The target is a bacterial DUF192 domain-containing protein: MRLLYNDKEIVLYECKSFFSRLKGFMFTKNIDKALLFDRCNSIHTFFMKENIDVIMCDKDNNILYYYKDLGKNKVILPKKNVRKVFETPSNYFDIEIGKKMIISEN

The starting minibinder: NNKEFDKAIEIAKEFSKGDNEVMIFFLIALATNKRDFSKEARKKLKELIEEYKEKVKGNPKLEEKIKILEKVYDEKEKMIEEEN

Folding the sequences together gives this model.
């Protein structure tokens, strides 16, 4: 899978299993891919080695919240209508609220 | 499921090595993911939160983290109940 926005793309990995969803990017350096968490409306940054971008979407991939270069040891409380969370390398996309994230299955 | 939750708690305790701050961070990580947990696992998580709340009494820094953990837990429970 790939995540697309404004003519940029990145390799996208969906975290489906219990432990993959729990781990995410915890303990990870040199992040070079994006993660998708479906059925997700909150996040934390404990045990993170790097800052990340967090993009929170509804069920149709409309961008509802964007946290650029989110620091360590933070919690984003559950957000109503958020159904998907994307985590990307810090400052990778130039996100605008109300636009869509695009998932390519190639 | 209960097996994966129980294993996650074992790993968290081994990794934390008695450090209450590290354990609280793991509990926050679990609370952000509890939507997919069984009712039994969510109950076990609540019991752990109460246990660590007692363990860190008198430590304002860790008490603050416990309050954040409780907020996440409670907001997630509300959302689960509304869906049911």
């Amino acid at each position: 899978m790939r995540l697309l926005y404004n003519d940029k793309e990145i390799v996208l990995y969906e975290c489906k299993s219990f432990f993959s969803r729990l781990k995410g990017f915890m303990f990870t350096k040199n992040i070079d891919k994006a993660l998708l968490f479906d059925r997700c409306n909150s996040i934390h940054t404990f045990f993170m080695k790097e800052n990340i971008d967090v993009i929170m979407c509804d069920k149709d991939n409309n961008i509802l919240y964007y946290y650029k270069d989110l620091g360590k040891n933070k919690v984003i409380l559950p957000k109503k209508n958020v159904r998907k969370v994307f985590e990307t390398p810090s400052n990778y996309f130039d996100i605008e609220i109300g636009k869509k994230m695009i998932i390519s299955e190639n | 499921n209960n097996k994966e939750f129980d294993k996650a708690i074992e790993i968290a305790k081994e990794f934390s090595k008695g450090d209450n701050e590290v354990m609280i961070f793991f509990l926050i990580a679990l609370a952000t993911n509890k939507r997919d947990f069984s009712k039994e696992a969510r109950k076990k998580l609540k019991e752990l939160i109460e246990e660590y709340k007692e363990k860190v009494k008198g430590n304002p820094k860790l008490e603050e983290k416990i309050k954040i953990l409780e907020k996440v837990y409670d907001e997630k429970e509300k959302m689960i109940e509304e869906e049911n």

Nothing here has been measured: the structures and the effects on binding are all computed predictions.

## Mutant 1

Versus the starting design, our first reference, a mutant with glycine in place of Ala8 and lysine in place of Arg35 is predicted to bind worse. Ala8, in the binder's first helix, rests on the target's Phe18 and Phe19, which glycine hardly reaches. Lys35, in helix 2, sits near the like charge of target Arg83. Lost packing or repulsion could be responsible, and neither mutation is kept.

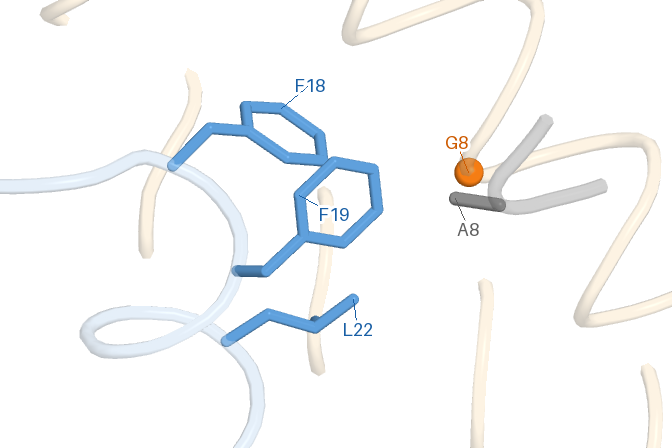
Glycine (orange) in place of Ala8 (gray), with target Phe18, Phe19 and Leu22 (blue). Only one of the repeated predictions is pictured each time, with dashes for its possible hydrogen bonds; the text goes by what most predictions agree on, which may be fewer bonds.

## Mutant 2

With arginine in place of Asn33 and tyrosine in place of Phe37, binding is likely to be far better. Asn33, in helix 2, only grazes target Arg21 and Leu22, whereas Arg33 lies against Arg21 and makes a backbone hydrogen bond with it. Loop residue 37 touches target Phe18 with either ring. Arginine's longer reach is the likelier explanation, though the mutations are not tested apart. This mutant becomes the reference.

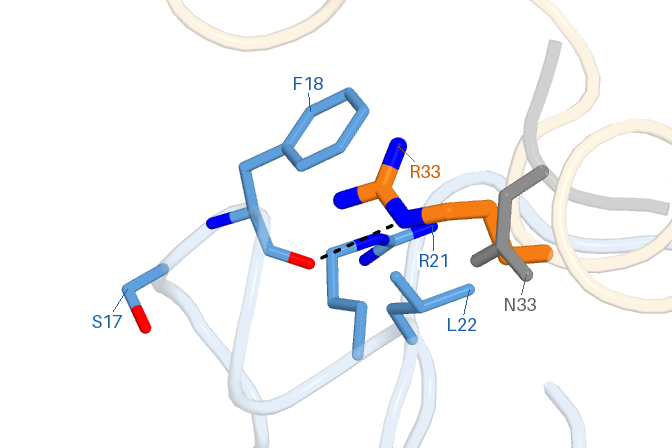
Arginine in place of Asn33, with target Phe18, Arg21 and Leu22.

## Mutant 3

Aspartate in place of Arg35, isoleucine in place of Lys76: predicted binding deteriorates sharply. In the reference, Arg35 lies along the target loop from Arg39 to Asn41, and Lys76, in helix 4, hydrogen-bonds to target Ser42. Isoleucine's side chain cannot make that bond, but the mutant has no reliable placement on the target, so its contacts are unknown. The reference stands.

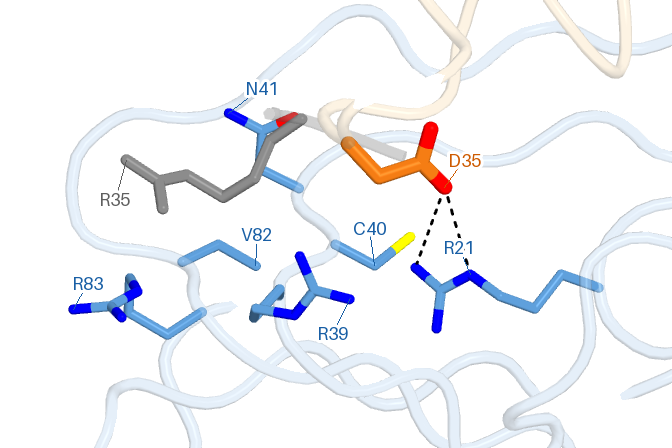
Aspartate in place of Arg35, with target Arg39, Cys40, Asn41 and Arg83.

## Mutant 4

The mutant with lysine in place of Phe25 and glutamine in place of Lys76 looks, in prediction, like a better binder than the reference. Lys25, in helix 2, still lies against target Phe46 and Phe47, presumably through its hydrocarbon stem. Gln76 stays on target Pro78 and hydrogen-bonds to Asn41 instead of Ser42. A neutral amide may suit this polar loop, although either mutation could supply the gain. Both are carried forward.

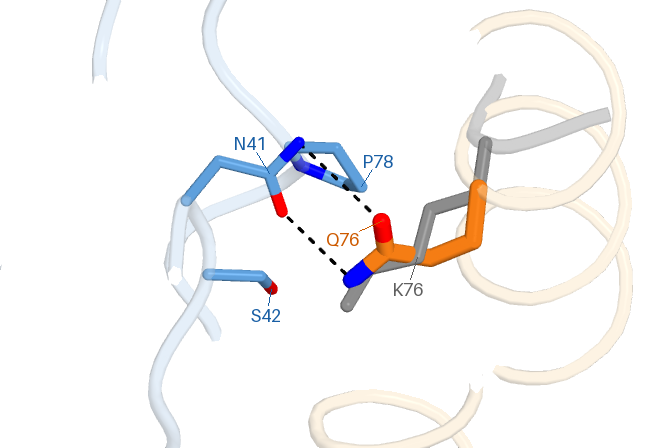
Glutamine in place of Lys76, with target Asn41, Ser42 and Pro78.

## Mutant 5

Bearing arginine in place of Leu30 and methionine in place of Gln76, the binder is expected to bind much less strongly. Position 30, in helix 2, trades target Leu22 for Phe18 and brings a charge to a greasy patch. Met76 loses the hydrogen bond to target Asn41 and only brushes Pro78. Both changes plausibly hurt, and both are dropped.

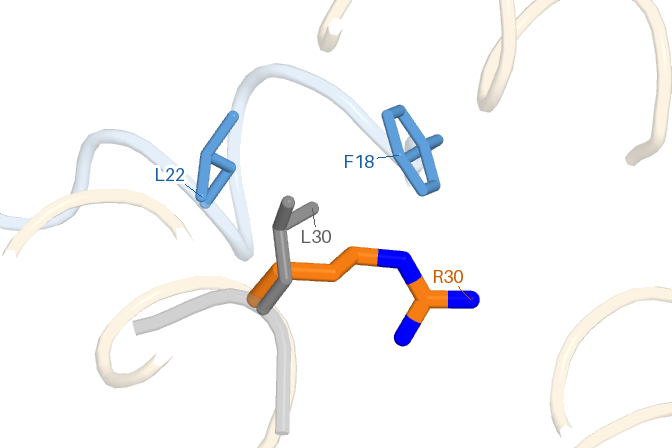
Arginine in place of Leu30, with target Phe18 and Leu22.

## Mutant 6

Versus the reference, a mutant with leucine in place of Thr32 and glutamate in place of Lys61 is modelled to bind worse. Thr32, in helix 2, fits against target Ser42, Ile43 and His44; the bulkier leucine loses Ser42. Position 61, in helix 4, has no lasting target contact either way, so suspicion falls on the leucine. Neither is kept.

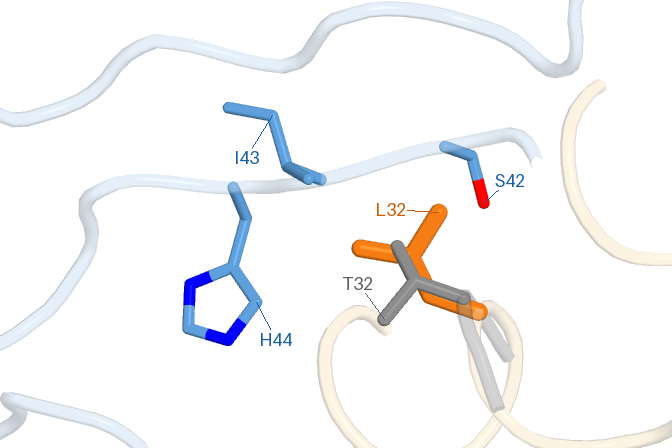
Leucine in place of Thr32, with target Ser42, Ile43 and His44.

## Mutant 7

With serine in place of Asn1 and alanine in place of Lys34, predicted binding is better. The contacts do not explain this: the N-terminal residue largely withdraws from target Phe18, and position 34 makes no steady contact before or after. Alanine favors helices and might stabilize helix 2, but that is conjecture. Both mutations join the reference.

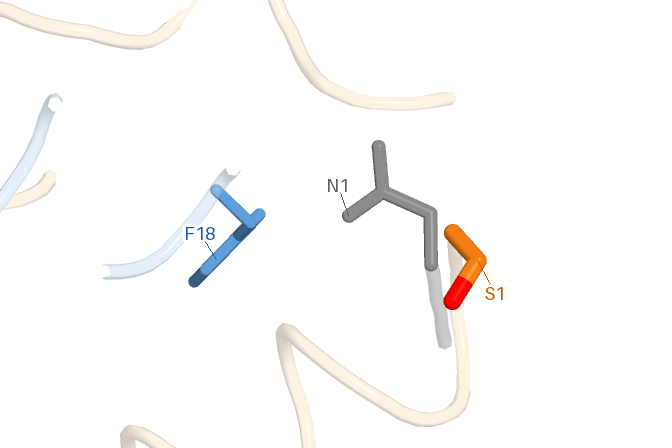
Serine in place of Asn1, with target Phe18.

## Mutant 8

Alanine in place of Lys71, aspartate in place of Met79: computed binding holds steady. Both sit in helix 4, where Ala71 still touches target Leu77. Met79 lies across target Pro78, Lys79 and Lys80, while aspartate instead hydrogen-bonds to Asn41 and forms a salt bridge with Arg83. The polar gains may simply offset the lost packing. The reference is unchanged.

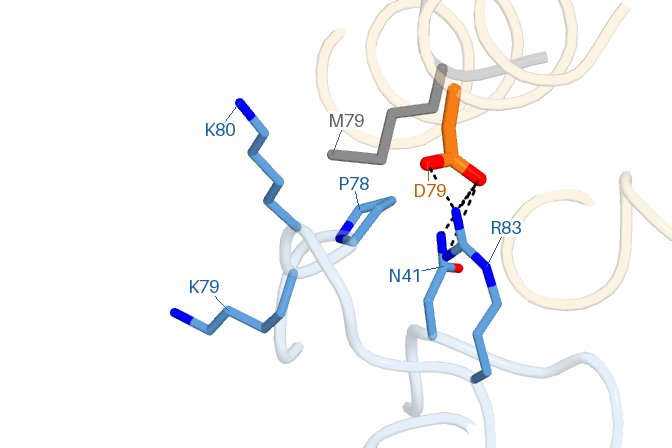
Aspartate in place of Met79, with target Asn41, Pro78, Lys79, Lys80 and Arg83.

## Mutant 9

The mutant with serine in place of Ala29 and isoleucine in place of Thr32 is predicted to be a far worse binder. Both helix 2 positions keep their target neighbors, and Ser29 even adds a hydrogen bond to target His44. Nearby, however, binder Arg33 rearranges, gaining a salt bridge to target Glu87 but losing its bond to the Ser42 backbone. The helix may sit less well against this loop. Neither mutation is kept.

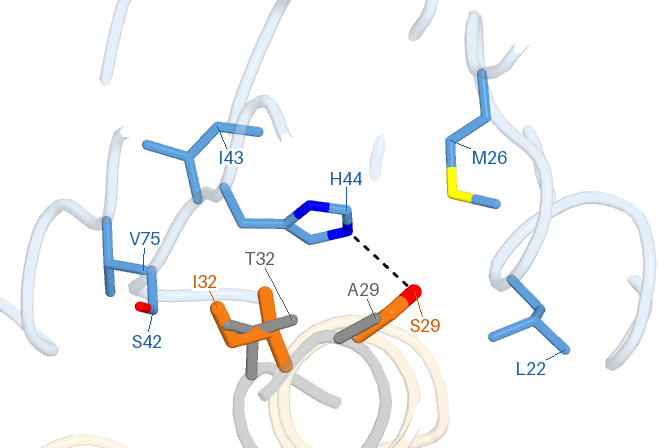
Isoleucine in place of Thr32 and serine in place of Ala29, with target Ser42, Ile43 and His44.

## Mutant 10

Bearing leucine in place of Glu4 and lysine in place of Glu75, the binder has about the same predicted strength. Position 4, in helix 1, meets target Phe18 and Phe19 either way. Lys75, in helix 4, keeps target Pro78 and adds Leu77. Neither glutamate has a salt bridge to the target, which may be why their charges seem dispensable. The reference stays.

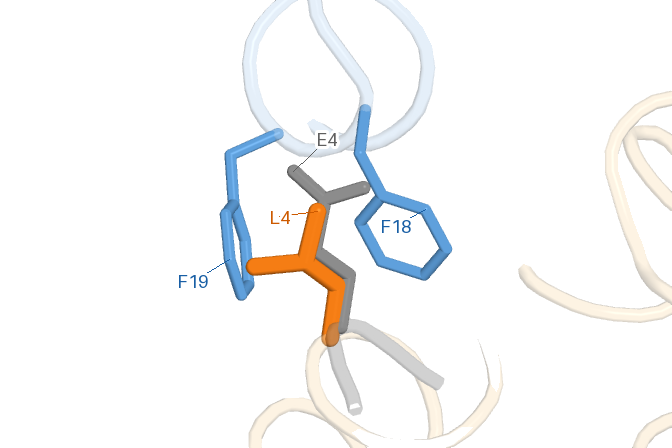
Leucine in place of Glu4, with target Phe18 and Phe19.

## Mutant 11

Against the reference, a mutant with histidine in place of Phe5 and glycine in place of Arg33 is computed to bind far worse. His5, in helix 1, preserves the contact with target Phe18. Arg33 hydrogen-bonds to the backbone of target Arg21 and Ser42 and leans on target Arg21 and Phe37; glycine does none of this and may also loosen helix 2. That is the probable cause, and the mutant is set aside.

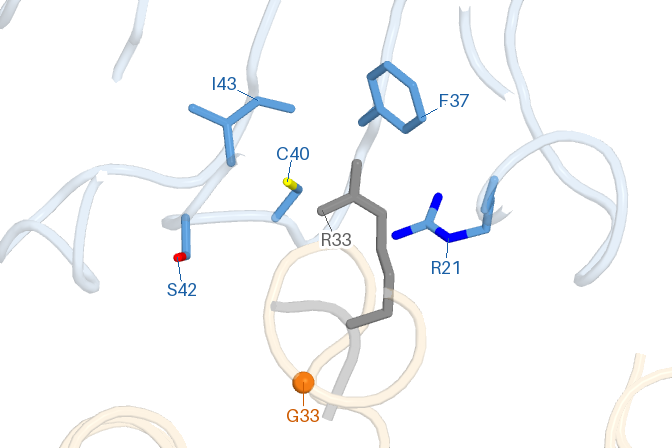
Glycine in place of Arg33, with target Arg21, Phe37 and Ser42.

## Mutant 12

With aspartate in place of Arg35 and leucine in place of Gln76, binding is likely to be poorer. Asp35 looks attractive, exchanging a like-charge encounter with target Arg83 for salt bridges to Arg21 and Arg39. Leu76, however, loses target Asn41 and Pro78. That loss may outweigh the bridges, though aspartate, also present in mutant 3, cannot be cleared. Neither is retained.

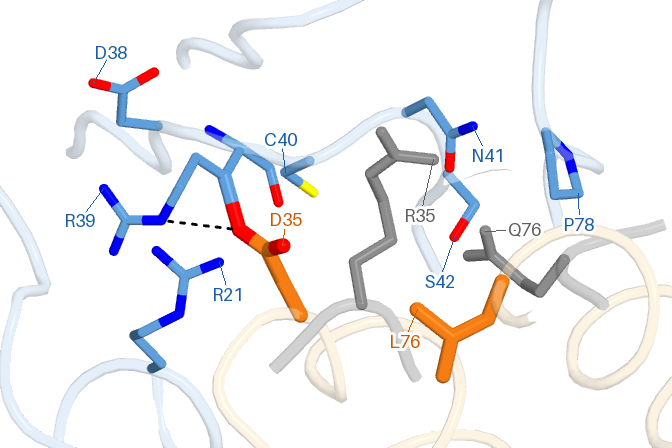
Aspartate in place of Arg35 and leucine in place of Gln76, with target Arg21, Arg39, Asn41 and Pro78.

## Mutant 13

Aspartate in place of Glu4, proline in place of Glu75: modelled binding deteriorates. Asp4 still meets target Phe18 and Phe19, and Pro75 still meets target Pro78, but binder Val72 loses its own contact with Pro78. Proline lacks the backbone NH that a helix uses for hydrogen bonding, so it may distort helix 4. The reference stands.

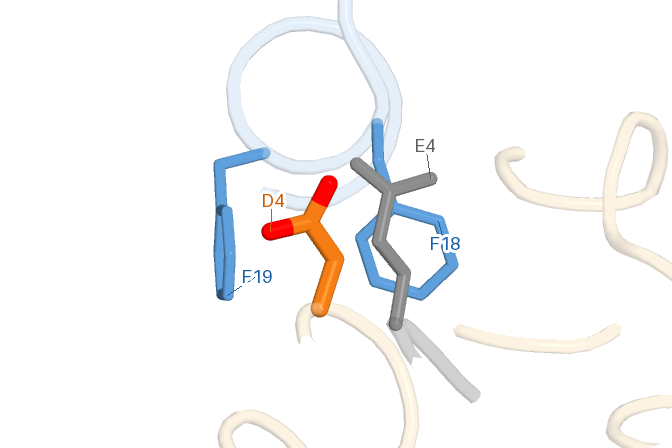
Aspartate in place of Glu4, with target Phe18 and Phe19.

## Mutant 14

The mutant with aspartate in place of Glu4 and isoleucine in place of Phe5 looks neither better nor worse than the reference in prediction. Asp4 keeps its neighbors, while Ile5 scarcely reaches target Phe18 and binder Ala8 loses Phe19. Since Asp4 is tolerated here, proline becomes the stronger suspect in mutant 13. Neither mutation is adopted.

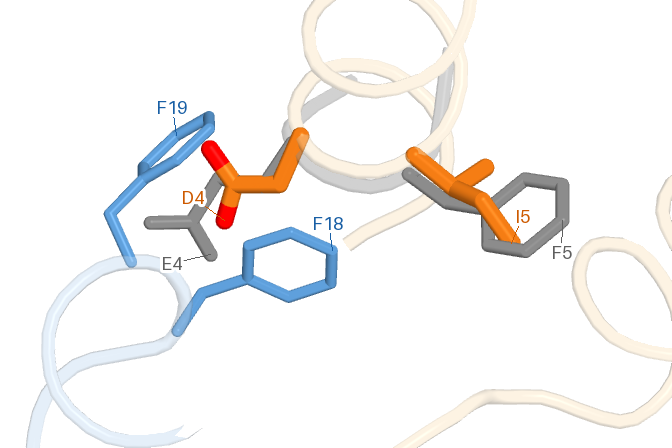
Aspartate in place of Glu4 and isoleucine in place of Phe5, with target Phe18 and Phe19.

## Mutant 15

Bearing leucine in place of Phe26 and tryptophan in place of Arg33, the binder is expected to bind far less strongly. In the reference, Phe26 of helix 2 rests on target Phe47, while Arg33 bridges the backbone of target Arg21 and Ser42. A bulky, rigid indole probably cannot reproduce that bridge, but the modelled complex is too uncertain to read contacts from. Both mutations are dropped.

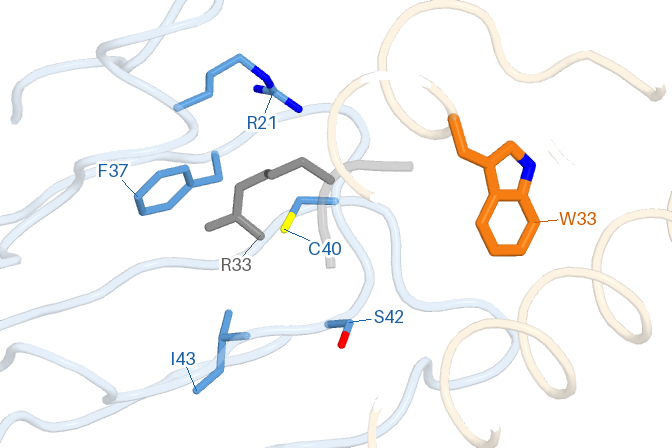
Tryptophan in place of Arg33, laid onto the reference's pose, with target Arg21, Phe37 and Ser42.

## Mutant 16

Versus the reference, a mutant with valine in place of Ala29 and histidine in place of Tyr37 is predicted to bind about equally well. Val29 still touches target His44, and His37 still touches target Phe18. Despite some packing lost elsewhere, a slightly larger nonpolar side chain and a different ring appear acceptable. The reference is unchanged.

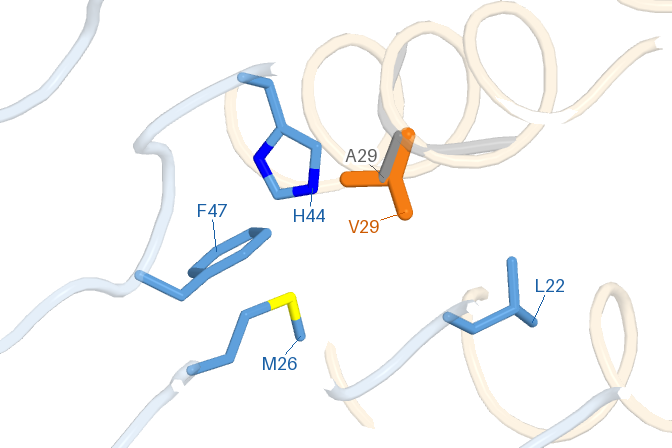
Valine in place of Ala29, with target Leu22, Met26, His44 and Phe47.

## Mutant 17

With leucine in place of Val72 and phenylalanine in place of Met79, binding is likely to be comparable. In helix 4, Leu72 keeps target Pro78 and adds Leu77, while Phe79 keeps target Pro78 and Lys80 but loses Lys79. Binder Glu83 also loses its salt bridge to target Arg83. Extra bulk seems to redistribute contacts without net benefit, and neither mutation is kept.

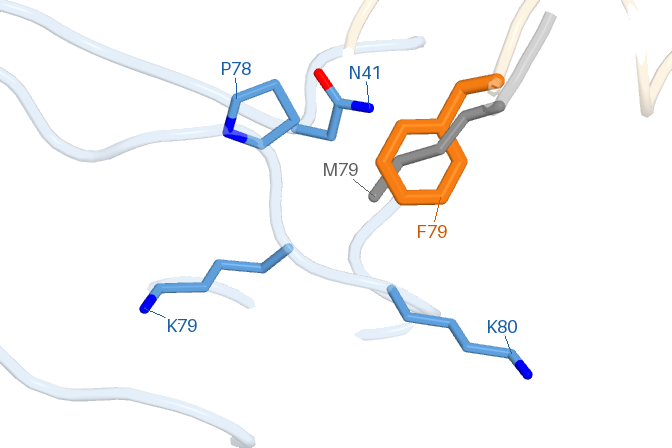
Phenylalanine in place of Met79, with target Pro78, Lys79 and Lys80.

## What the predictions favor

The best design is mutant 7, predicted to bind far better than the start, with a confidently modelled interface. Its accumulated mutations give it Ser1, Lys25, Arg33, Ala34, Tyr37 and Gln76.

Its sequence: SNKEFDKAIEIAKEFSKGDNEVMIKFLIALATRARDYSKEARKKLKELIEEYKEKVKGNPKLEEKIKILEKVYDEQEKMIEEEN

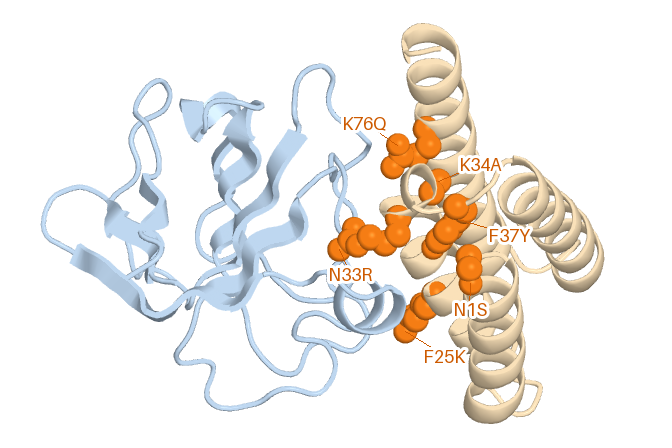
The final complex, with the target pale blue, the binder pale orange and side chains that differ from the start as orange spheres.

Because the mutations come in pairs, preferences at single positions are inferences. Helix 2 appears to carry the core of the interface. There the predictions favor arginine at 33, long and flexible enough to hydrogen-bond to the target backbone at Arg21 and Ser42. They also favor threonine at 32 against target Ser42 to His44, a small nonpolar residue at 29 on His44, and leucine at 30 on Leu22. Binder positions 25 and 26 supply hydrocarbon surface for target Phe46 and Phe47, and a lysine stem suffices at 25.

In helix 4, the predictions favor a polar hydrogen-bonding residue at 76, with glutamine reaching target Asn41, while 71, 72, 75 and 79 accept varied side chains. Around target Phe18 and Phe19, binder positions 4, 5 and 37 are similarly forgiving, though alanine is the safer choice at 8.

The predictions argue against glycine at 8 or 33, tryptophan at 33, arginine at 30, proline at 75, and larger or purely hydrophobic replacements for Thr32 and Gln76. A new salt bridge is no assurance of improvement: the favored binder keeps its hydrogen bonds from 33 and 76 and covers the target's aromatic patches with intact helices.